Biochemist: The target is gluconokinase from Micrococcales: MSGGRPVIVMGVSGSGKTTVGTRVAQELGVAFIDGDALHPVANKEKMAAGRALDDADRYPWLARIGAELAEATANGRPVVIACSALRRSYRDALRAAEPTTRFVYLKGDGPLIGERMAQRHHEFMPASLLQTQLETLEPPGPDEEAITVDIGQDLDLVVEAVTALLQAD

The starting design is an 81-residue minibinder: SKKPITFIEFEEKLDFMIYVLRELKKKGASEEEIKEMIGKQFKILKEYFEEEEVEDLIPIFVFETGVPEEILEKVLKEVFQ

The two are predicted to dock like this:
């Protein structure tokens, strides 16, 4: 029975994590949390000032998300949380907090709101980022057993696919 | 002259900017309050990107926040003039 497992909806900005996550939570009759709501105040202040986070900032935030996942399991009240979770180590931390967590990977870089969304991933590597492969998204590995849904289709179809796949396990 | 930024840092900034705008709209913020926040966000992005690169993000903001494109375009012009 998969109805009690908490869910992380992950992907890059513009993949629709919050929009898809909200609608999937509505379809499943469960709560939705935007993971960015769970940043410690210091992180929110840092980002509001235009400063970048590092992993020392991220792991306390990930621990807060992990606590929500564990609470959902303990209460038998599943939750859908939007979190980019771009690196394997971040997903490992979330899994360590709650091993039953399901990851839904929204693959691609824009929902179908027209061709303008599709152009983003071809254009958006400023020259300042050309040297860093270390900061590249780490897609879920096969051993992570993530649910992967391509976002190159209509939003309604993405929501239907995610909902169906979560209900099938 | 533009500041460097990593992919993870950029994705986090954009996610947080979207989150802030969604929260303002949920609270019933006025158009003026939303424009002011977009202005602050675009000034941050201007430290890293040229106007054309920030313009390319507007569809993501429209999609994720529901802020009308016209508002985003107007604030973009004001910030980059």
């Amino acid at each position: 029975m998969s109805g009690g497992r908490p869910v992380i909806v992950m992907g890059v900005s513009g993949s629709g994590k919050t929009t898809v996550g909200t609608r999937v939570a509505q379809e499943l009759g469960v709560a939705f949390i935007d993971g960015d709501a769970l940043h410690p105040v210091a992180n929110k202040e840092k980002m509001a000032a235009g400063r970048a986070l590092d992993d020392a900032d991220r792991y306390p935030w990930l621990a807060r998300i992990g606590a929500e996942l564990a609470e959902a399991t303990a209460n038998g009240r599943p939750v859908v949380i939007a979190c980019s979770a771009l690196r394997r180590s971040y997903r490992d931390a979330l899994r360590a907090a709650e091993p039953t967590t399901r990851f839904v990977y929204l693959k691609g870089d824009g929902p179908l709101i027209g061709e303008r969304m599709a152009q983003r991933h071809h254009e958006f590597m400023p020259a300042s980022l050309l040297q860093t492969q270390l900061e590249t998204l780490e897609p879920p590995g096969p051993d992570e057993e993530a649910i992967t849904v391509d976002i190159g289709q209509d939003l309604d179809l993405v929501v239907e696919a995610v909902t169906a796949l979560l209900q099938a396990d | 002259s533009k500041k460097p930024i990593t992919f993870i840092e950029f994705e986090e900034k954009l996610d947080f900017m979207i989150y802030v705008l969604r929260e303002l709209k949920k609270k019933g913020a006025s158009e003026e309050e939303i424009k002011e926040m977009i202005g602050k966000q675009f000034k941050i992005l201007k430290e890293y990107f040229e106007e054309e690169e920030v313009e390319d993000l507007i569809p993501i903001f429209v999609f994720e926040t529901g802020v009308p494109e016209e508002i985003l375009e107007k604030v973009l012009k004001e910030v980059f003039q």

Where do they meet?

Structural biologist: The binder's first helix crosses the target's V12 to G16 loop and a charged region around K17, D36, K44 and R58. Its third helix approaches the same loop and the target's M117 and F124. All structures and outcomes here come from computation, and none has been confirmed by experiment.

Biochemist: How does a round with Y19E and F63L in the binder compare with its parent, the best design so far?

Structural biologist: It ranks far worse. Y19 lies against the target's D34, D36 and A37, whereas glutamate puts a negative charge beside D36, which is probably repulsive. Leucine loses the hold F63 has on the target's G16, P111, I113 and M117. The pose also shifts, and either mutation could be responsible.

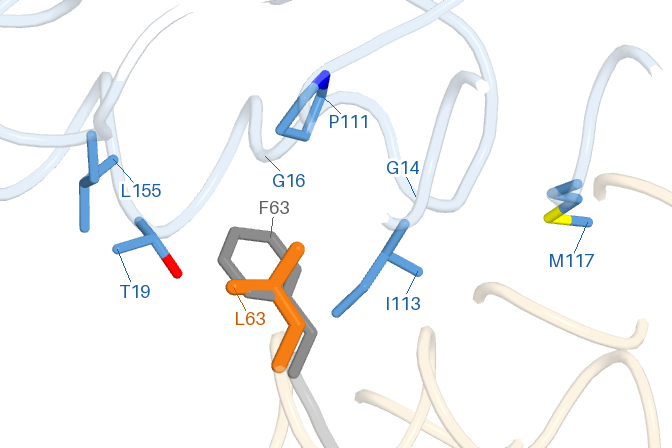
F63L near the target's G16, I113 and M117, with the old side chain gray, the new one orange and target residues blue. Throughout, dashed lines are the polar contacts of just the one model drawn; only those that persist from model to model count as bonds in the text.

Biochemist: What about F63L with I60R?

Structural biologist: The calculation strongly disfavors it. Arginine trades I60's contact with the target's M117 for F124 and a hydrogen bond to the S13 backbone, while the binder's E11 loses some of its bonds to S13. L63 again only grazes the target. Both leucine designs suggest that position 63 needs more bulk, though neither isolates it.

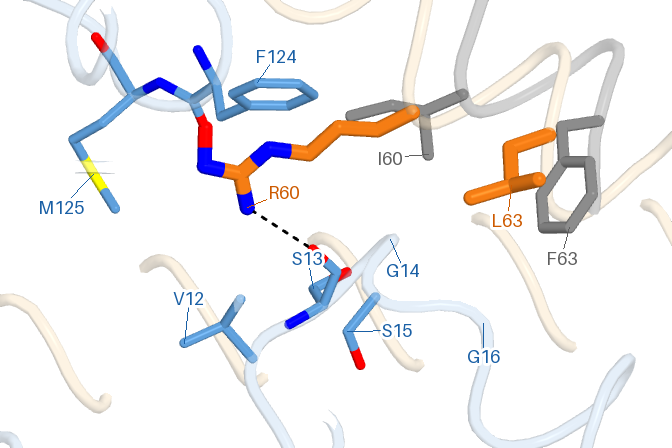
F63L and I60R beside the target's S13, G14, G16 and F124.

Biochemist: And F63W with E12N?

Structural biologist: The modelled interface deteriorates. Tryptophan keeps the target's G16 and I113 and adds S15 and T19, but gives up P111 and M117. Neutral asparagine cannot maintain E12's salt bridge to the target's R58. That lost ion pair is a plausible cost, although the larger ring may contribute.

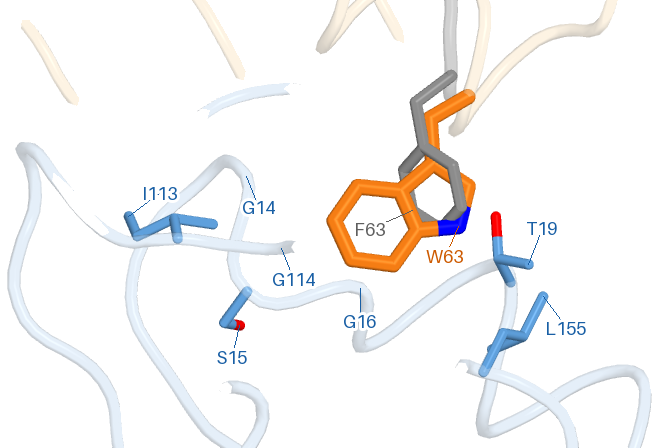
F63W near the target's S15, G16, T19 and I113.

Biochemist: What do E53D and D56N do?

Structural biologist: The ranking hardly moves, so the parent stays. Both original residues in the third helix only brush the target. Their replacements reach its R120, with D53 forming a salt bridge, but the binder's I5, F49 and L57 each lose a contact, perhaps offsetting the gain.

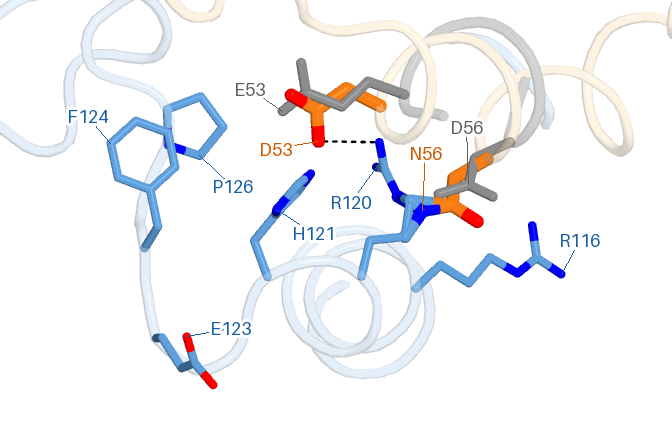
E53D and D56N near the target's R120, E123 and F124.

Biochemist: How do Y48S and E64L fare?

Structural biologist: Much worse than the parent in the ranking. Y48 hydrogen-bonds to the backbone of the target's G50, and the short serine makes no stable contact. E64 bonds to the target's backbone at G14 and G16, which a leucine side chain cannot do. Two polar attachments vanish together, so their costs can't be separated.

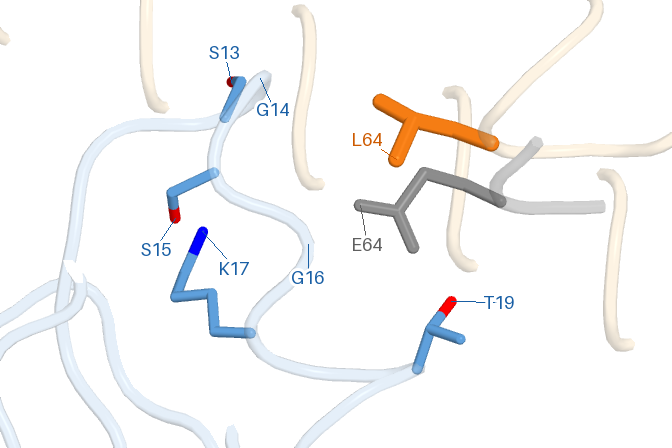
E64L beside the target's S13, G14 and G16.

Biochemist: What happens with T6N and E11Q?

Structural biologist: The modelled interface improves, and this becomes the parent. T6 scarcely reaches the target, whereas N6 rests against its T132, and the backbone of the binder's F7 gains a hydrogen bond to that residue. Q11 keeps the target's V12, L86 and one bond to the S13 backbone, with fewer hydrogen bonds than glutamate. Better seating at the start of the first helix may explain the gain.

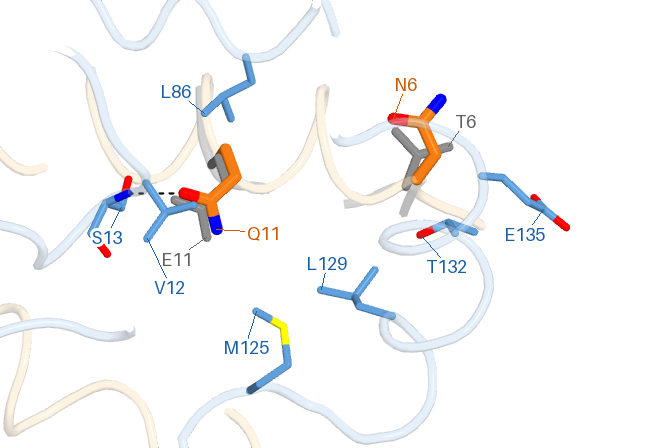
E11Q and T6N near the target's V12, S13, L86 and T132.

Biochemist: And K3L with K13M on that background?

Structural biologist: The calculation favors the pair, and both carry forward into the new parent. Position 3 has no lasting target contact with either residue. K13 hydrogen-bonds to the backbone of the target's G50, while methionine lies along G50 and R51. A neutral, flexible chain may suit an arginine's neighborhood better than another positive charge, though K3L could also matter.

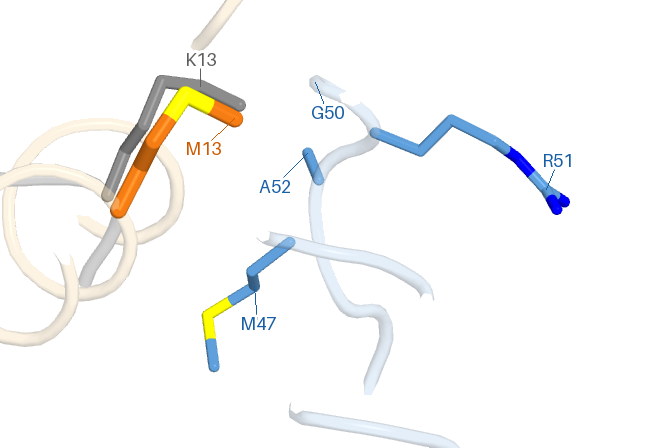
K13M beside the target's G50 and R51.

Biochemist: What comes of E12D and R22Q?

Structural biologist: They rank about level with the parent, which is retained. Aspartate preserves the salt bridge to the target's R58 and adds contact with L53. Glutamine loses R22's hydrogen bond to the target's T18, with no evident net cost.

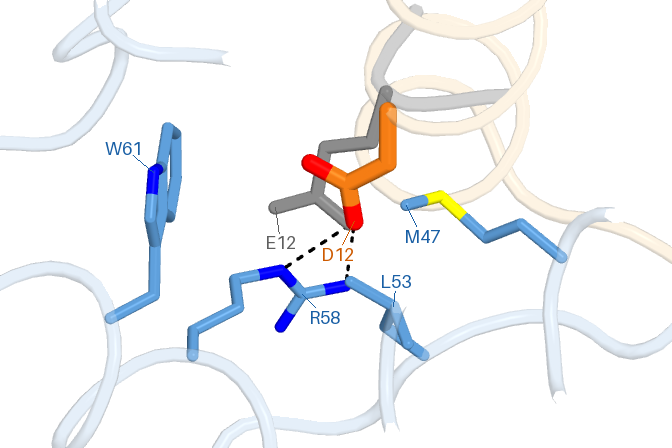
E12D near the target's L53 and R58.

Biochemist: Suppose E12D comes with D56G instead?

Structural biologist: The modelled interface is essentially unchanged, and neither is kept. D12 again pairs with the target's R58, suggesting that charge matters more than length here. Position 56 stays marginal, skimming the target's E123 as aspartate and F124 as glycine.

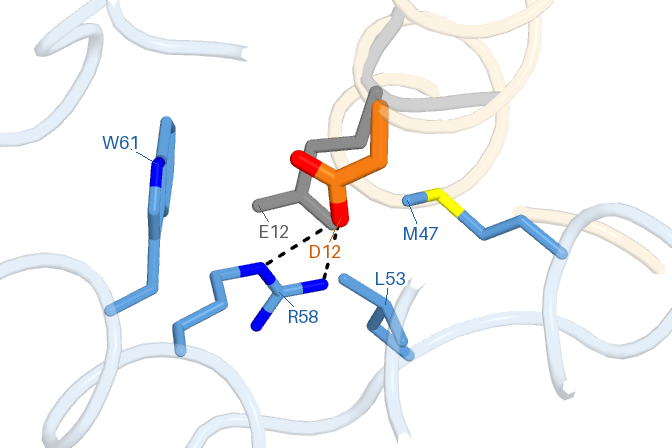
E12D with the target's M47, L53, R58 and W61.

Biochemist: How about F16K and E64D?

Structural biologist: The modelled interface deteriorates sharply. F16 lies against the target's K44 and M47. Lysine reaches both, but replaces an aromatic face with a positive charge that probably repels K44. Meanwhile, the shorter D64 loses the hydrogen bond to the target's G14 and most of its contact there.

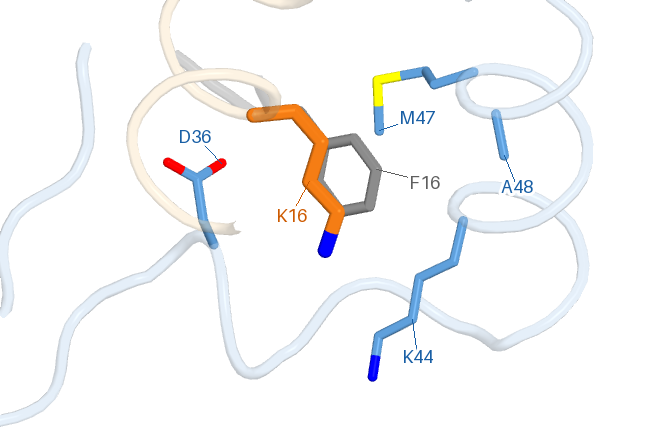
F16K beside the target's K44 and M47.

Biochemist: What is the effect of Y19W and E73Y?

Structural biologist: The calculation has no real preference, so the parent stands. Tryptophan covers the target's D34, D36 and A37, as tyrosine does, and adds K44, so this patch seems to accept either ring. Y73 gives up the glutamate's salt bridge to the target's R120, which may be dispensable or offset by the larger ring at 19.

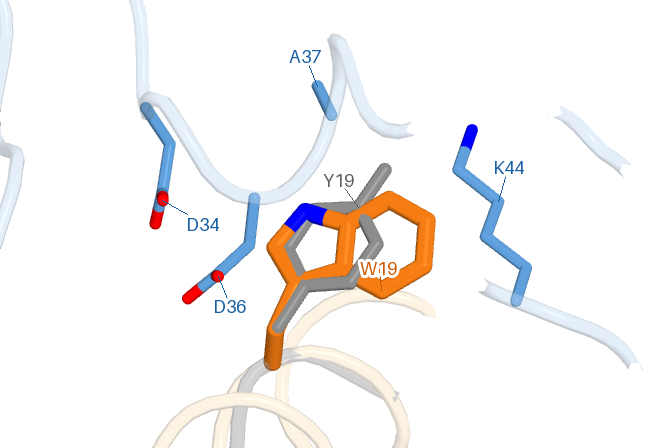
Y19W against the target's D34, D36, A37 and K44.

Biochemist: And D15N with L57F?

Structural biologist: That ranks about the same and isn't adopted. Asparagine keeps D15's hydrogen bond to the target's S13, but loses both the salt bridge to K17 and the like-charge encounter with D36. Those changes may cancel. Position 57 makes only glancing contacts with either side chain.

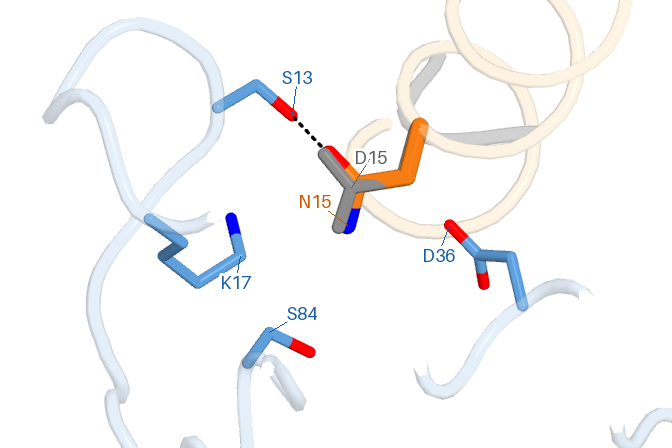
D15N among the target's S13, K17 and D36.

Biochemist: What about E9Q with the reversion Q11E?

Structural biologist: There is no appreciable change in rank, and the parent remains. Q9 keeps the target's A52 and adds a hydrogen bond to the L53 backbone, while E11 recovers its extra bonds to the target's S13. Either residue seems workable at 11. That hints that T6N drove the earlier gain, though E9Q clouds the comparison.

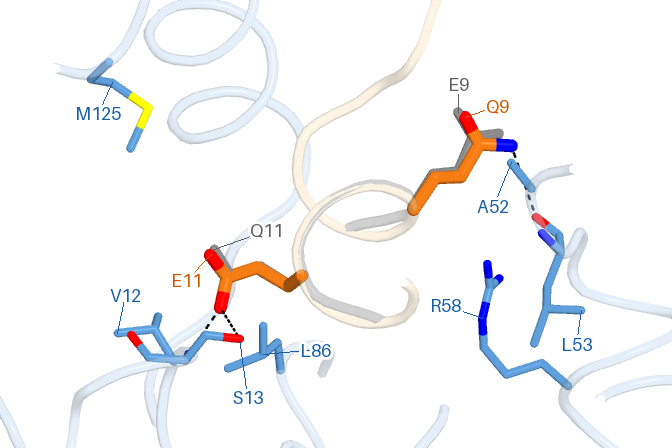
Q11E and E9Q near the target's S13, A52, L53 and L86.

Biochemist: Where do D56S and E64Q land?

Structural biologist: Roughly even with the parent, which continues. Serine picks up the target's F124. Q64 loses the hydrogen bond to the target's G14 but still sits against it, unlike leucine or aspartate. Perhaps a polar side chain of this length matters more than the bond itself.

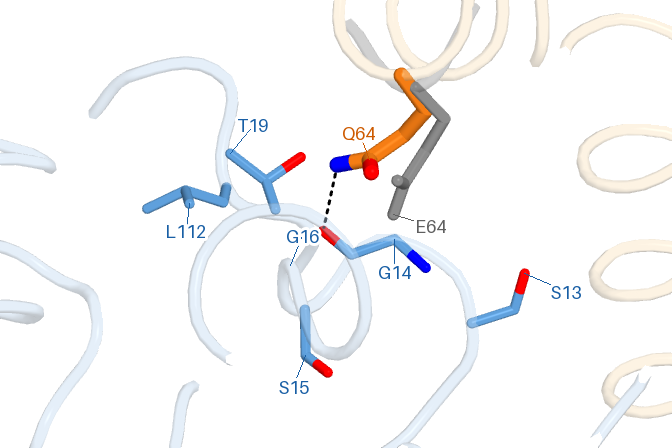
E64Q beside the target's G14 and G16.

Biochemist: What do E12R and Y48R give?

Structural biologist: They are heavily disfavored by the calculation. R12 loses the salt bridge to the target's R58 and instead pairs with D36, also reaching L53, W61 and S84. The pose shifts, and the binder's M13, F49 and E53 lose contacts. R48 retains the bond to the target's G50 backbone, so the charge reversal at 12 is the likelier cause.

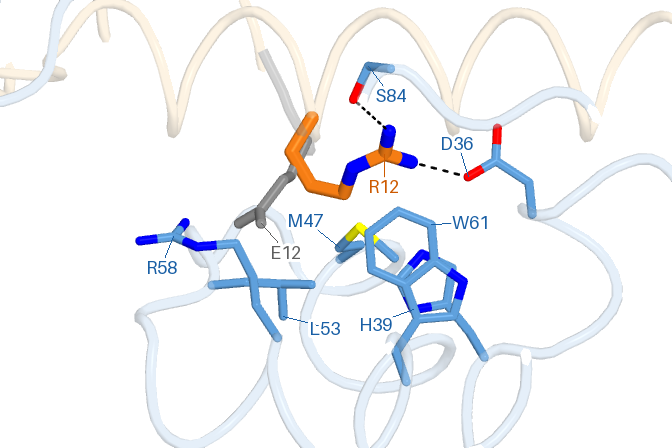
E12R among the target's D36, R58, W61 and S84.

Biochemist: How about L57A and E73D?

Structural biologist: The modelled interface holds steady, and the parent is kept. Alanine, like leucine, only just reaches the target's F124, and aspartate preserves the salt bridge to its R120. Shortening these side chains seems to remove little that the interface uses.

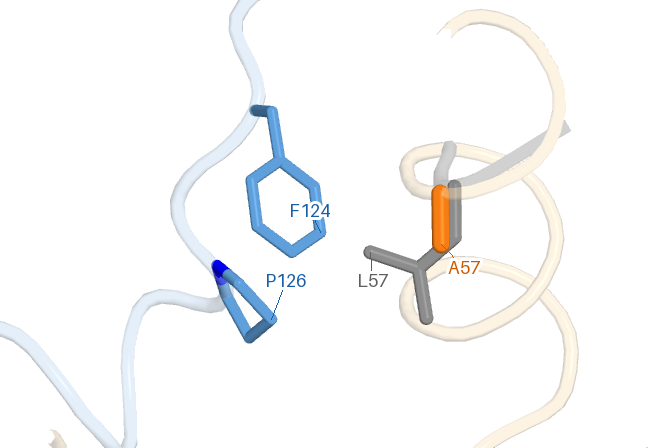
L57A near the target's F124 and P126.

Biochemist: And I5R with L57V?

Structural biologist: This ranks worse. Position 5 trades a faint contact with the target's L129 for one with Q133, and V57 loses its slight touch. Those small changes don't explain the result. However, the pose shifts and the binder's N6 and F7 lose the target's T132. Since 57 tolerates both alanine and phenylalanine, I5R is the more likely cause.

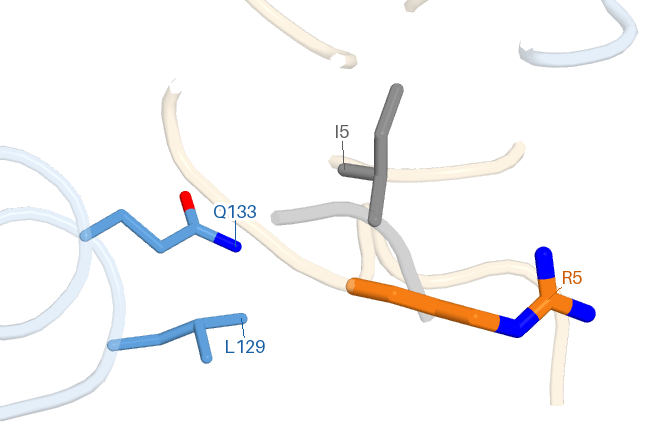
I5R near the target's L129 and Q133.

Biochemist: Which design is best overall?

Structural biologist: The one carrying K3L, T6N, E11Q and K13M. It ranks far better than the start and has a confidently predicted interface: SKLPINFIEFQEMLDFMIYVLRELKKKGASEEEIKEMIGKQFKILKEYFEEEEVEDLIPIFVFETGVPEEILEKVLKEVFQ

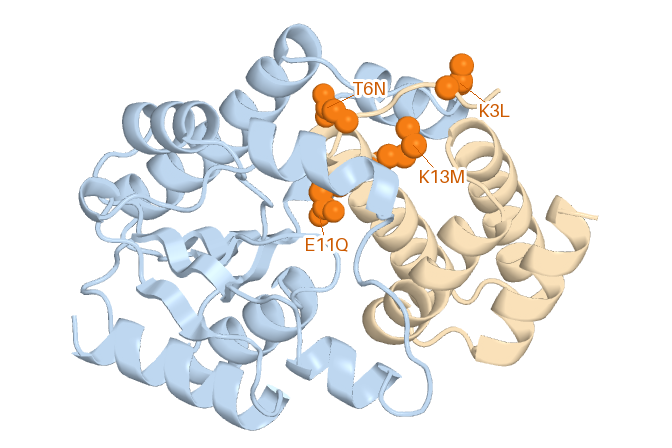
The whole final complex, with the target pale blue, the binder pale orange and side chains that differ from the start as orange spheres.

Biochemist: What does this target want from a binder?

Structural biologist: The predictions favor a well-seated first helix, with N6 and F7 against the target's T132, glutamine or glutamate at 11 beside its S13, and an acid at 12 facing its R58. They also favor methionine at 13 along the target's G50 and R51, phenylalanine at 16 against its K44 and M47, and an aromatic ring at 19 over its D34, D36 and A37.

Beyond that helix, they support keeping the binder's Y48 near the target's G50, and F63 with glutamate or glutamine at 64 beside its G14 to G16 stretch. Binder positions 56, 57 and 73 look permissive.

The calculation disfavors designs that put like charges together, as at binder positions 16 and 19, remove the acid at 12, shrink 48, 63 or 64, or introduce arginine at 5 or 60. Every mutation comes paired with another, so these individual preferences remain inferences.